# Swapping side chains on a nanobody against a Xanthomonadaceae phage-related protein

The target was a phage-related protein from Xanthomonadaceae, possibly a single domain of it: MSADAIFADAAVDLFAEQGVPATVRRGKDAPVAVTIIVQRNQERLGNYGVAVSCVDTVAFLVAAWTPQSGDVVVWTDLLGTHTRKVDGLPANDGFVATAVLHG

The starting nanobody, numbered sequentially along its chain: QVQLQESGGGLVQAGGSLRLSCAASGSTSGIVVTGWYRQAPGKQRELVAAILAGNITFYANSVKGRFTISRDNAANTVYLQMNSLKPEDTAVYYCNVSQLDDDDDQEQYWGQGTQVTVSS

Every structure here, and every gain or loss in binding, was a computational prediction rather than a measurement.

## Trial 1: L to D at position 100

The binder's L100, in CDR3, rested against V72 on a target strand. With aspartate there, the design was expected to be a much weaker binder than its parent, the best design so far, which here was the starting sequence.

No reliable pose emerged. A short, charged side chain was probably a poor partner for valine, which offers nothing to make up for the water that a carboxylate must shed.

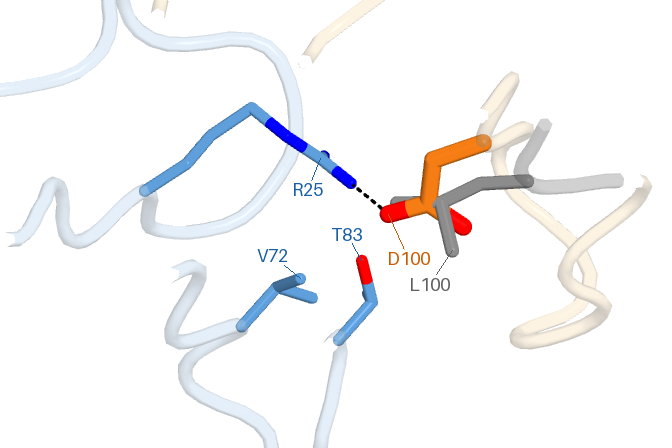
L to D at position 100, with the old side chain in gray, the new one in orange and target residues R25, V72 and T83 in blue. These views use one predicted model apiece and draw its polar contacts as dashes; the text goes by what most predictions agree on, which may be fewer bonds.

## Trial 2: V to L at position 33

In CDR1, the binder's V33 sat against the target's V74 and T81. The leucine version was expected to be a far weaker binder, and the parent was kept.

The variant could not be placed on the target with confidence. Leucine is also hydrophobic but reaches farther, so the space may have been too tight for it.

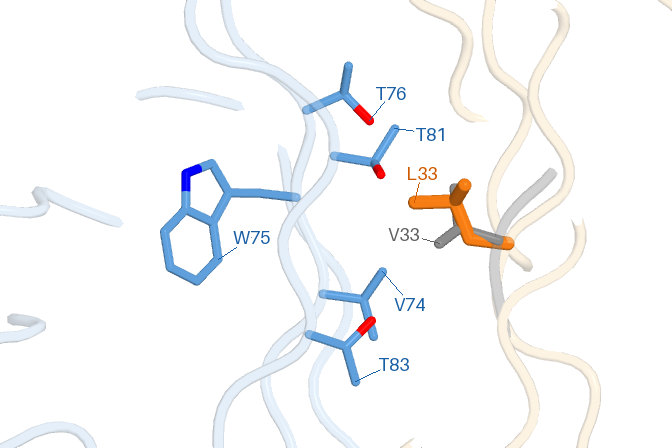
V to L at position 33, with target residues V74, W75, T76, T81 and T83.

## Trial 3: D to Y at position 104

The binder's D104, in CDR3, formed a salt bridge with the target's R25, touched V72 and made a backbone hydrogen bond to K85. Tyrosine gave what was expected to be a much weaker binder, so aspartate stayed.

There was no dependable structure to inspect. Plausibly, a bulky neutral ring suited this spot, between two positive target residues, less well than a small acid.

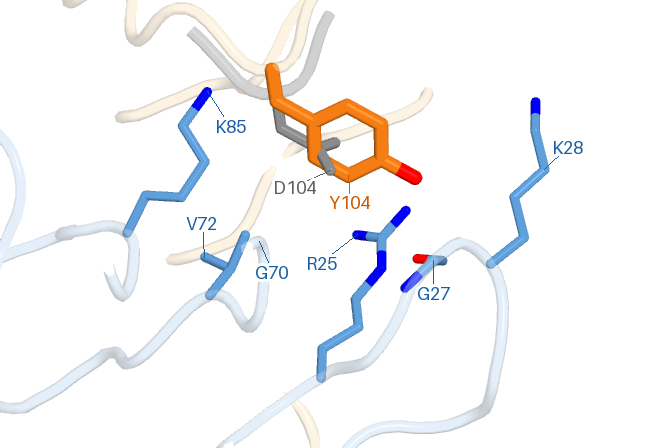
D to Y at position 104, with target residues R25, G27, K28, G70, V72 and K85.

## Trial 4: I to L at position 56

The binder's I56, in CDR2, leaned on the target's A33. The leucine variant was expected to be a weaker binder and was dropped.

Its pose was uncertain, so contacts could not explain the loss. The two residues are isomers, which hints that the position of the branch mattered.

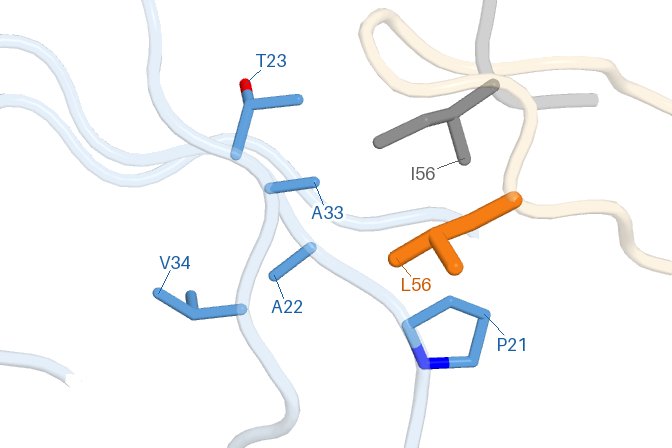
I to L at position 56, with target residues P21, A22, T23, A33 and V34.

## Trial 5: F to K at position 58

The ring of the binder's F58, in CDR2, lay across the target's T76, D77 and L78, where a strand runs into a loop. With lysine, the design was expected to be a far weaker binder, and the parent stood.

No convincing pose was found. Lysine could in principle pair with D77, but its thin, flexible chain probably could not replace a broad nonpolar face.

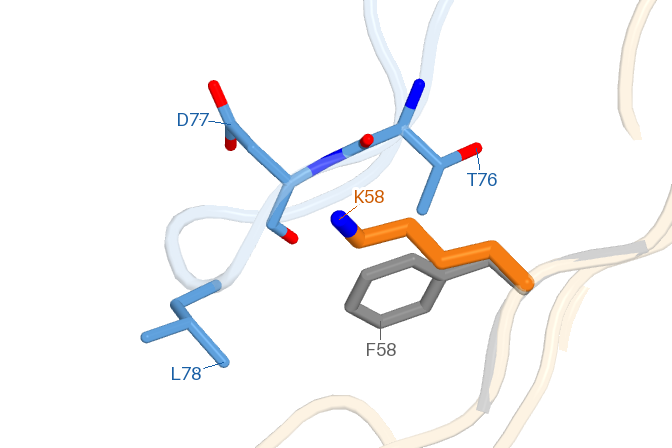
F to K at position 58, with the variant laid onto the parent's pose beside target residues T76, D77 and L78.

## Trial 6: Q to E at position 106

In CDR3, the binder's Q106 touched the target's T83 and hydrogen-bonded to its backbone. The glutamate variant was expected to be a stronger binder and became the new parent.

E106 still touched T83 and formed a hydrogen bond with it. Glutamate has nearly the shape of glutamine, and its charge may have made it a better acceptor or suited a surface bearing R25 and K85. No new salt bridge appeared, though.

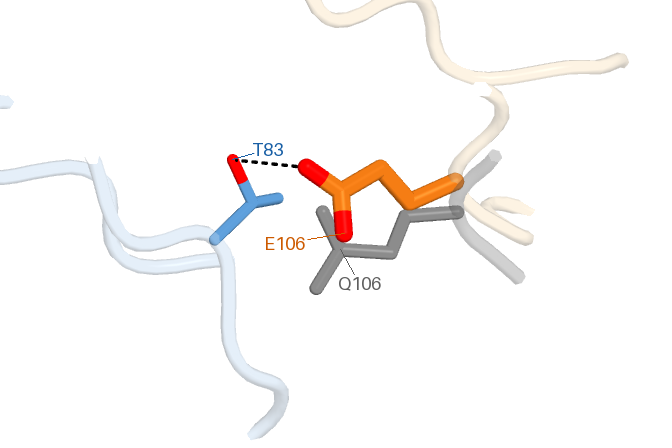
Q to E at position 106, with target residue T83.

## Trial 7: F to R at position 58

This swap returned to the binder's F58, which covered the target's T76, D77 and L78. Arginine was expected to make a much weaker binder than the E106 parent, and it was discarded.

As with lysine, the pose was unreliable. Arginine has a flat end, but that end is charged and strongly hydrated, making it a doubtful substitute for a phenyl ring.

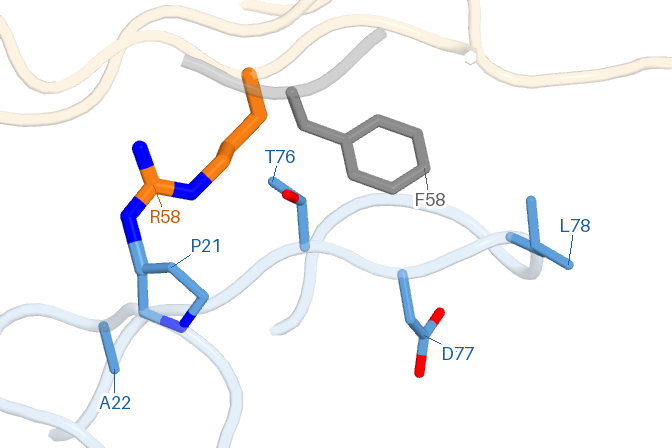
F to R at position 58, with target residues P21, A22, T76, D77 and L78.

## Trial 8: D to Y at position 105

The binder's D105, in CDR3, formed a salt bridge with the target's K85. The tyrosine design was expected to be a weaker binder, leaving the parent in place.

Y105 found no lasting contact, and neighboring D104 lost its backbone hydrogen bond to K85. The binder's L100 gained a contact with the target's T83, but that apparently did not make up for the looser hold on the lysine.

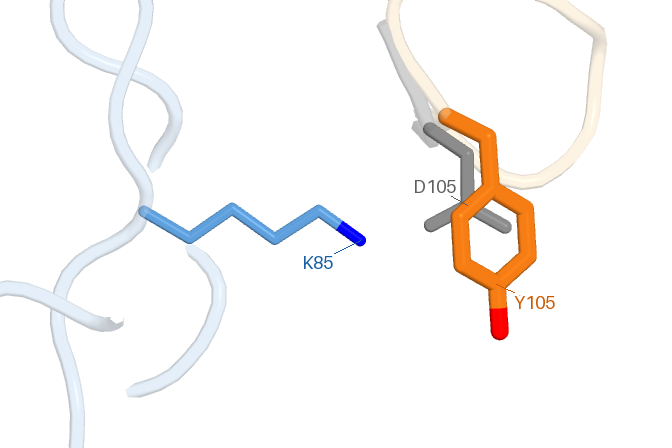
D to Y at position 105, with target residue K85.

## Trial 9: L to V at position 100

Here the binder's L100, which touched the target's V72, was shortened by one carbon. The result was expected to be a weaker binder, so leucine was retained.

V100 touched the target's R25 instead of V72. The binder's D103 and D104 lost their backbone hydrogen bonds to K85, and E106 lost its bond to T83. Taken with the aspartate result, this suggested that leucine's reach and nonpolar character both helped seat CDR3.

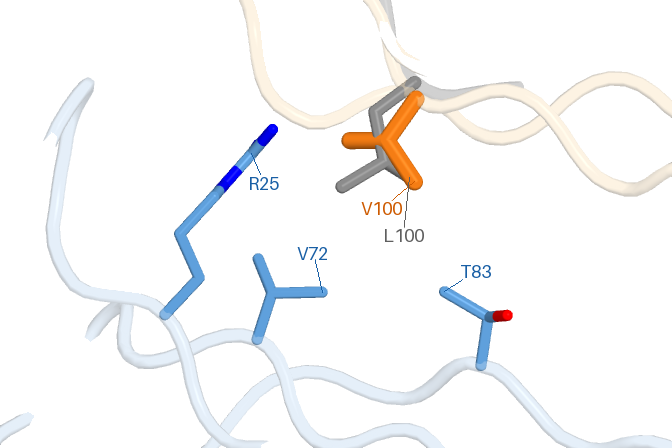
L to V at position 100, with target residues R25, V72 and T83.

## Trial 10: D to I at position 104

Isoleucine replaced the binder's D104, which contacted the target's R25, V72 and K85. This design was expected to be a far weaker binder and was not kept.

I104 touched only K85. The binder's D103 also lost its backbone hydrogen bond to that lysine, and D105 lost its salt bridge. Removing this small acid seemed to unsettle the surrounding stretch of CDR3.

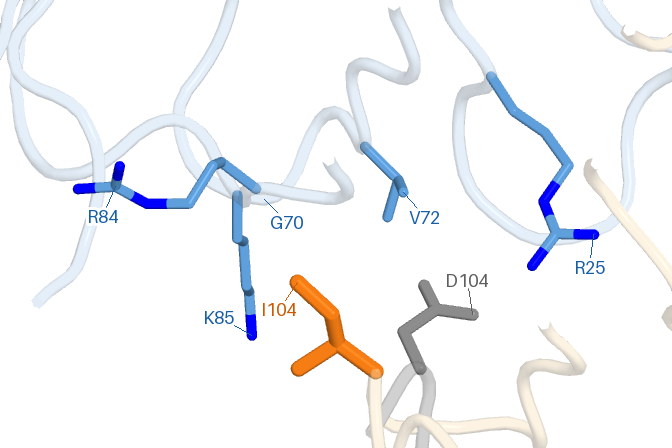
D to I at position 104, with target residues R25, G70, V72, R84 and K85.

## Trial 11: A to P at position 53

The binder's A53, in CDR2, touched P31 in a target loop. With proline, the nanobody was expected to be a weaker binder, and the parent carried on.

The new residue kept the P31 contact and added the target's T23. However, the binder's framework residue Y37 lost its hydrogen bond to the T81 backbone, and D104 lost its backbone bond to K85. Proline's rigidity may have shifted how the nanobody sat, at a cost greater than the local gain.

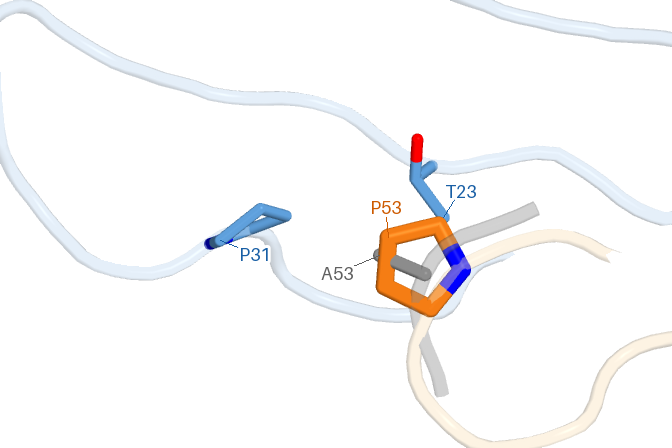
A to P at position 53, with target residues T23 and P31.

## Trial 12: F to V at position 58

This time an uncharged residue replaced the binder's F58, the ring over the target's T76, D77 and L78. The valine variant was expected to be a much weaker binder, so phenylalanine remained.

Again the pose could not be trusted. Added charge could not account for all three losses here, and the simplest shared explanation was the missing aromatic ring.

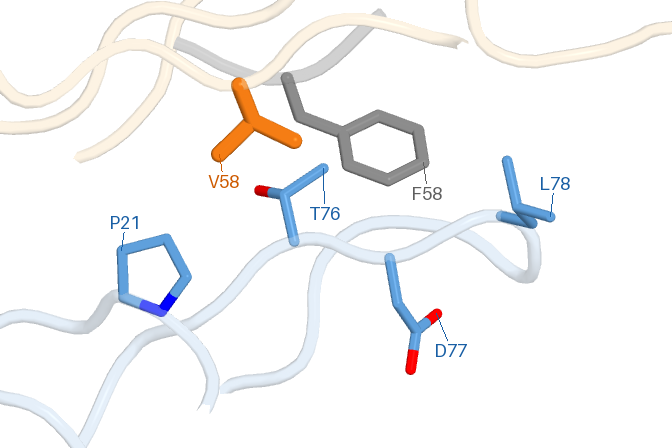
F to V at position 58, with target residues P21, T76, D77 and L78.

## Trial 13: D to F at position 104

Phenylalanine took the place of the binder's D104, partner to the target's R25, V72 and K85. A far weaker binder was expected, and the parent was unchanged.

F104 touched the target's G27 and V72, but the salt bridge to R25 and the backbone bond to K85 were gone. As with tyrosine and isoleucine, neutral bulk appeared unable to stand in for a compact acid.

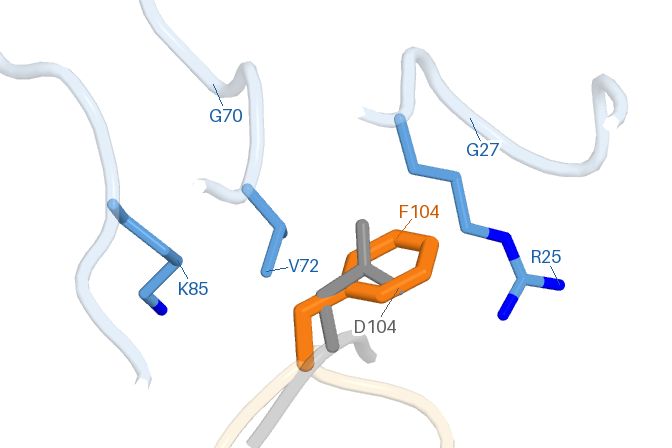
D to F at position 104, with target residues R25, G27, G70, V72 and K85.

## Trial 14: V to I at position 33

The binder's V33, nestled against the target's V74 and T81, gained one carbon while keeping its branch near the backbone. The variant was expected to be a weaker binder and was set aside.

I33 touched the same two residues, but the binder's Y37 lost its bond to the T81 backbone and L100 came off V72. Together with the leucine result, this suggested a snug site where extra bulk displaced other contacts.

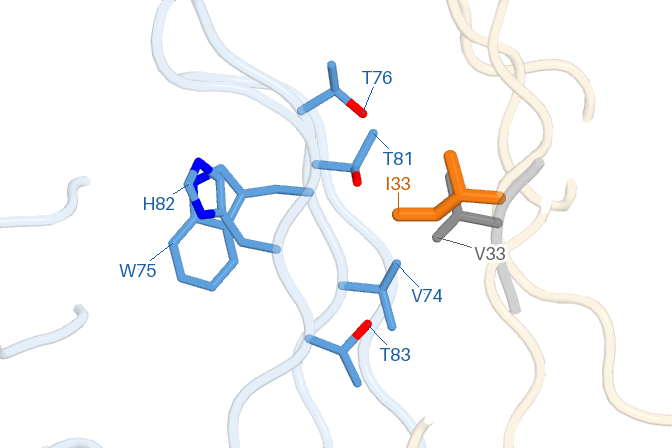
V to I at position 33, with target residues V74, W75, T76, T81, H82 and T83.

## Trial 15: A to E at position 53

The binder's A53 had only the target's P31 as a partner. With glutamate, the design was expected to be a stronger binder, and it became the parent, carrying both E53 and E106.

E53 kept the P31 contact and formed a salt bridge with the target's R25. Meanwhile, the binder's D104 lost its own bridge to R25, and E106 lost its hydrogen bond to T83. The arginine had changed partners, perhaps finding better geometry with glutamate, which also lacks proline's backbone constraint.

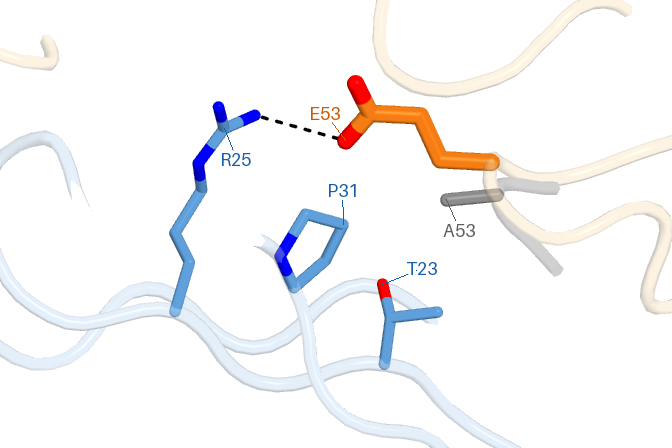
A to E at position 53, with target residues T23, R25 and P31.

## Trial 16: G to L at position 54

The binder's G54, in CDR2, made no consistent contact with the target. The leucine variant was expected to be a stronger binder, and the swap was kept.

L54 settled against the target's P31, V32 and A33, while the binder's D102 gained a backbone hydrogen bond to K28. Leucine probably helped by covering a nonpolar patch that glycine had left unused.

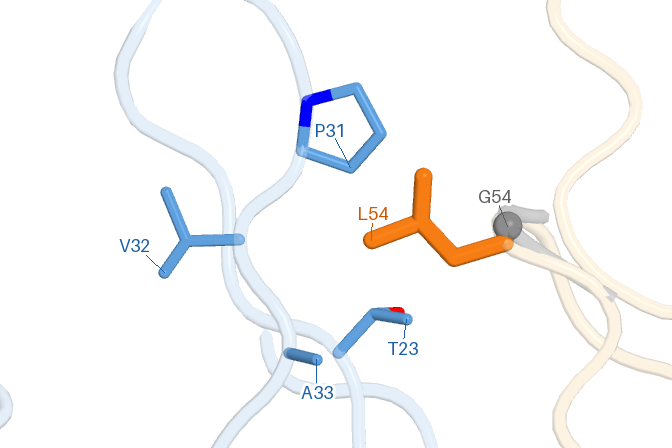
G to L at position 54, with target residues T23, P31, V32 and A33.

## What this target wants from a binder

The best design combined three swaps: Q to E at position 106, A to E at position 53 and G to L at position 54. It had a confidently modelled interface and was expected to be a much stronger binder than the starting nanobody.

Its sequence: QVQLQESGGGLVQAGGSLRLSCAASGSTSGIVVTGWYRQAPGKQRELVAAILELNITFYANSVKGRFTISRDNAANTVYLQMNSLKPEDTAVYYCNVSQLDDDDDEEQYWGQGTQVTVSS

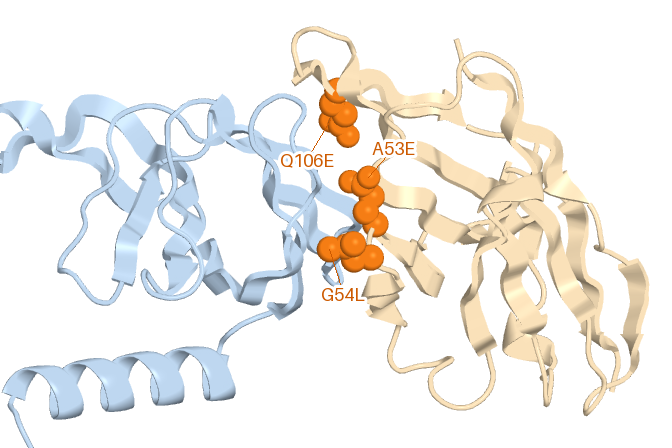
The final complex, with the target in pale blue, the binder in pale orange and side chains that differ from the start as orange spheres.

The predictions favored well-fitted nonpolar side chains on the target's exposed strands and their adjoining loops. That meant a small valine at binder position 33 against V74 and T81, isoleucine at 56 against P21 and A33, an aromatic ring at 58 over T76 to L78, and leucines at 54 on P31 to A33 and at 100 on V72. The binder's V32, Y37, L47, A50 and L52 also contacted the target but were never varied.

Around the target's positive residues, the predictions favored acids: glutamate at binder position 53 for R25 and aspartate at 105 for K85, with glutamate at 106 beside T83. Aspartate at 104 beat every replacement tried, although those trials came before E53 took over its salt bridge. The binder's D102 and D103 added backbone hydrogen bonds to K28 and K85.

The predictions disfavored charged or smaller replacements at binder positions 58 and 100, extra bulk at 33, leucine at 56, proline at 53 and large neutral residues at 104 and 105. The swaps they favored either kept an existing contact while introducing an acid or reached nonpolar surface that had gone unused.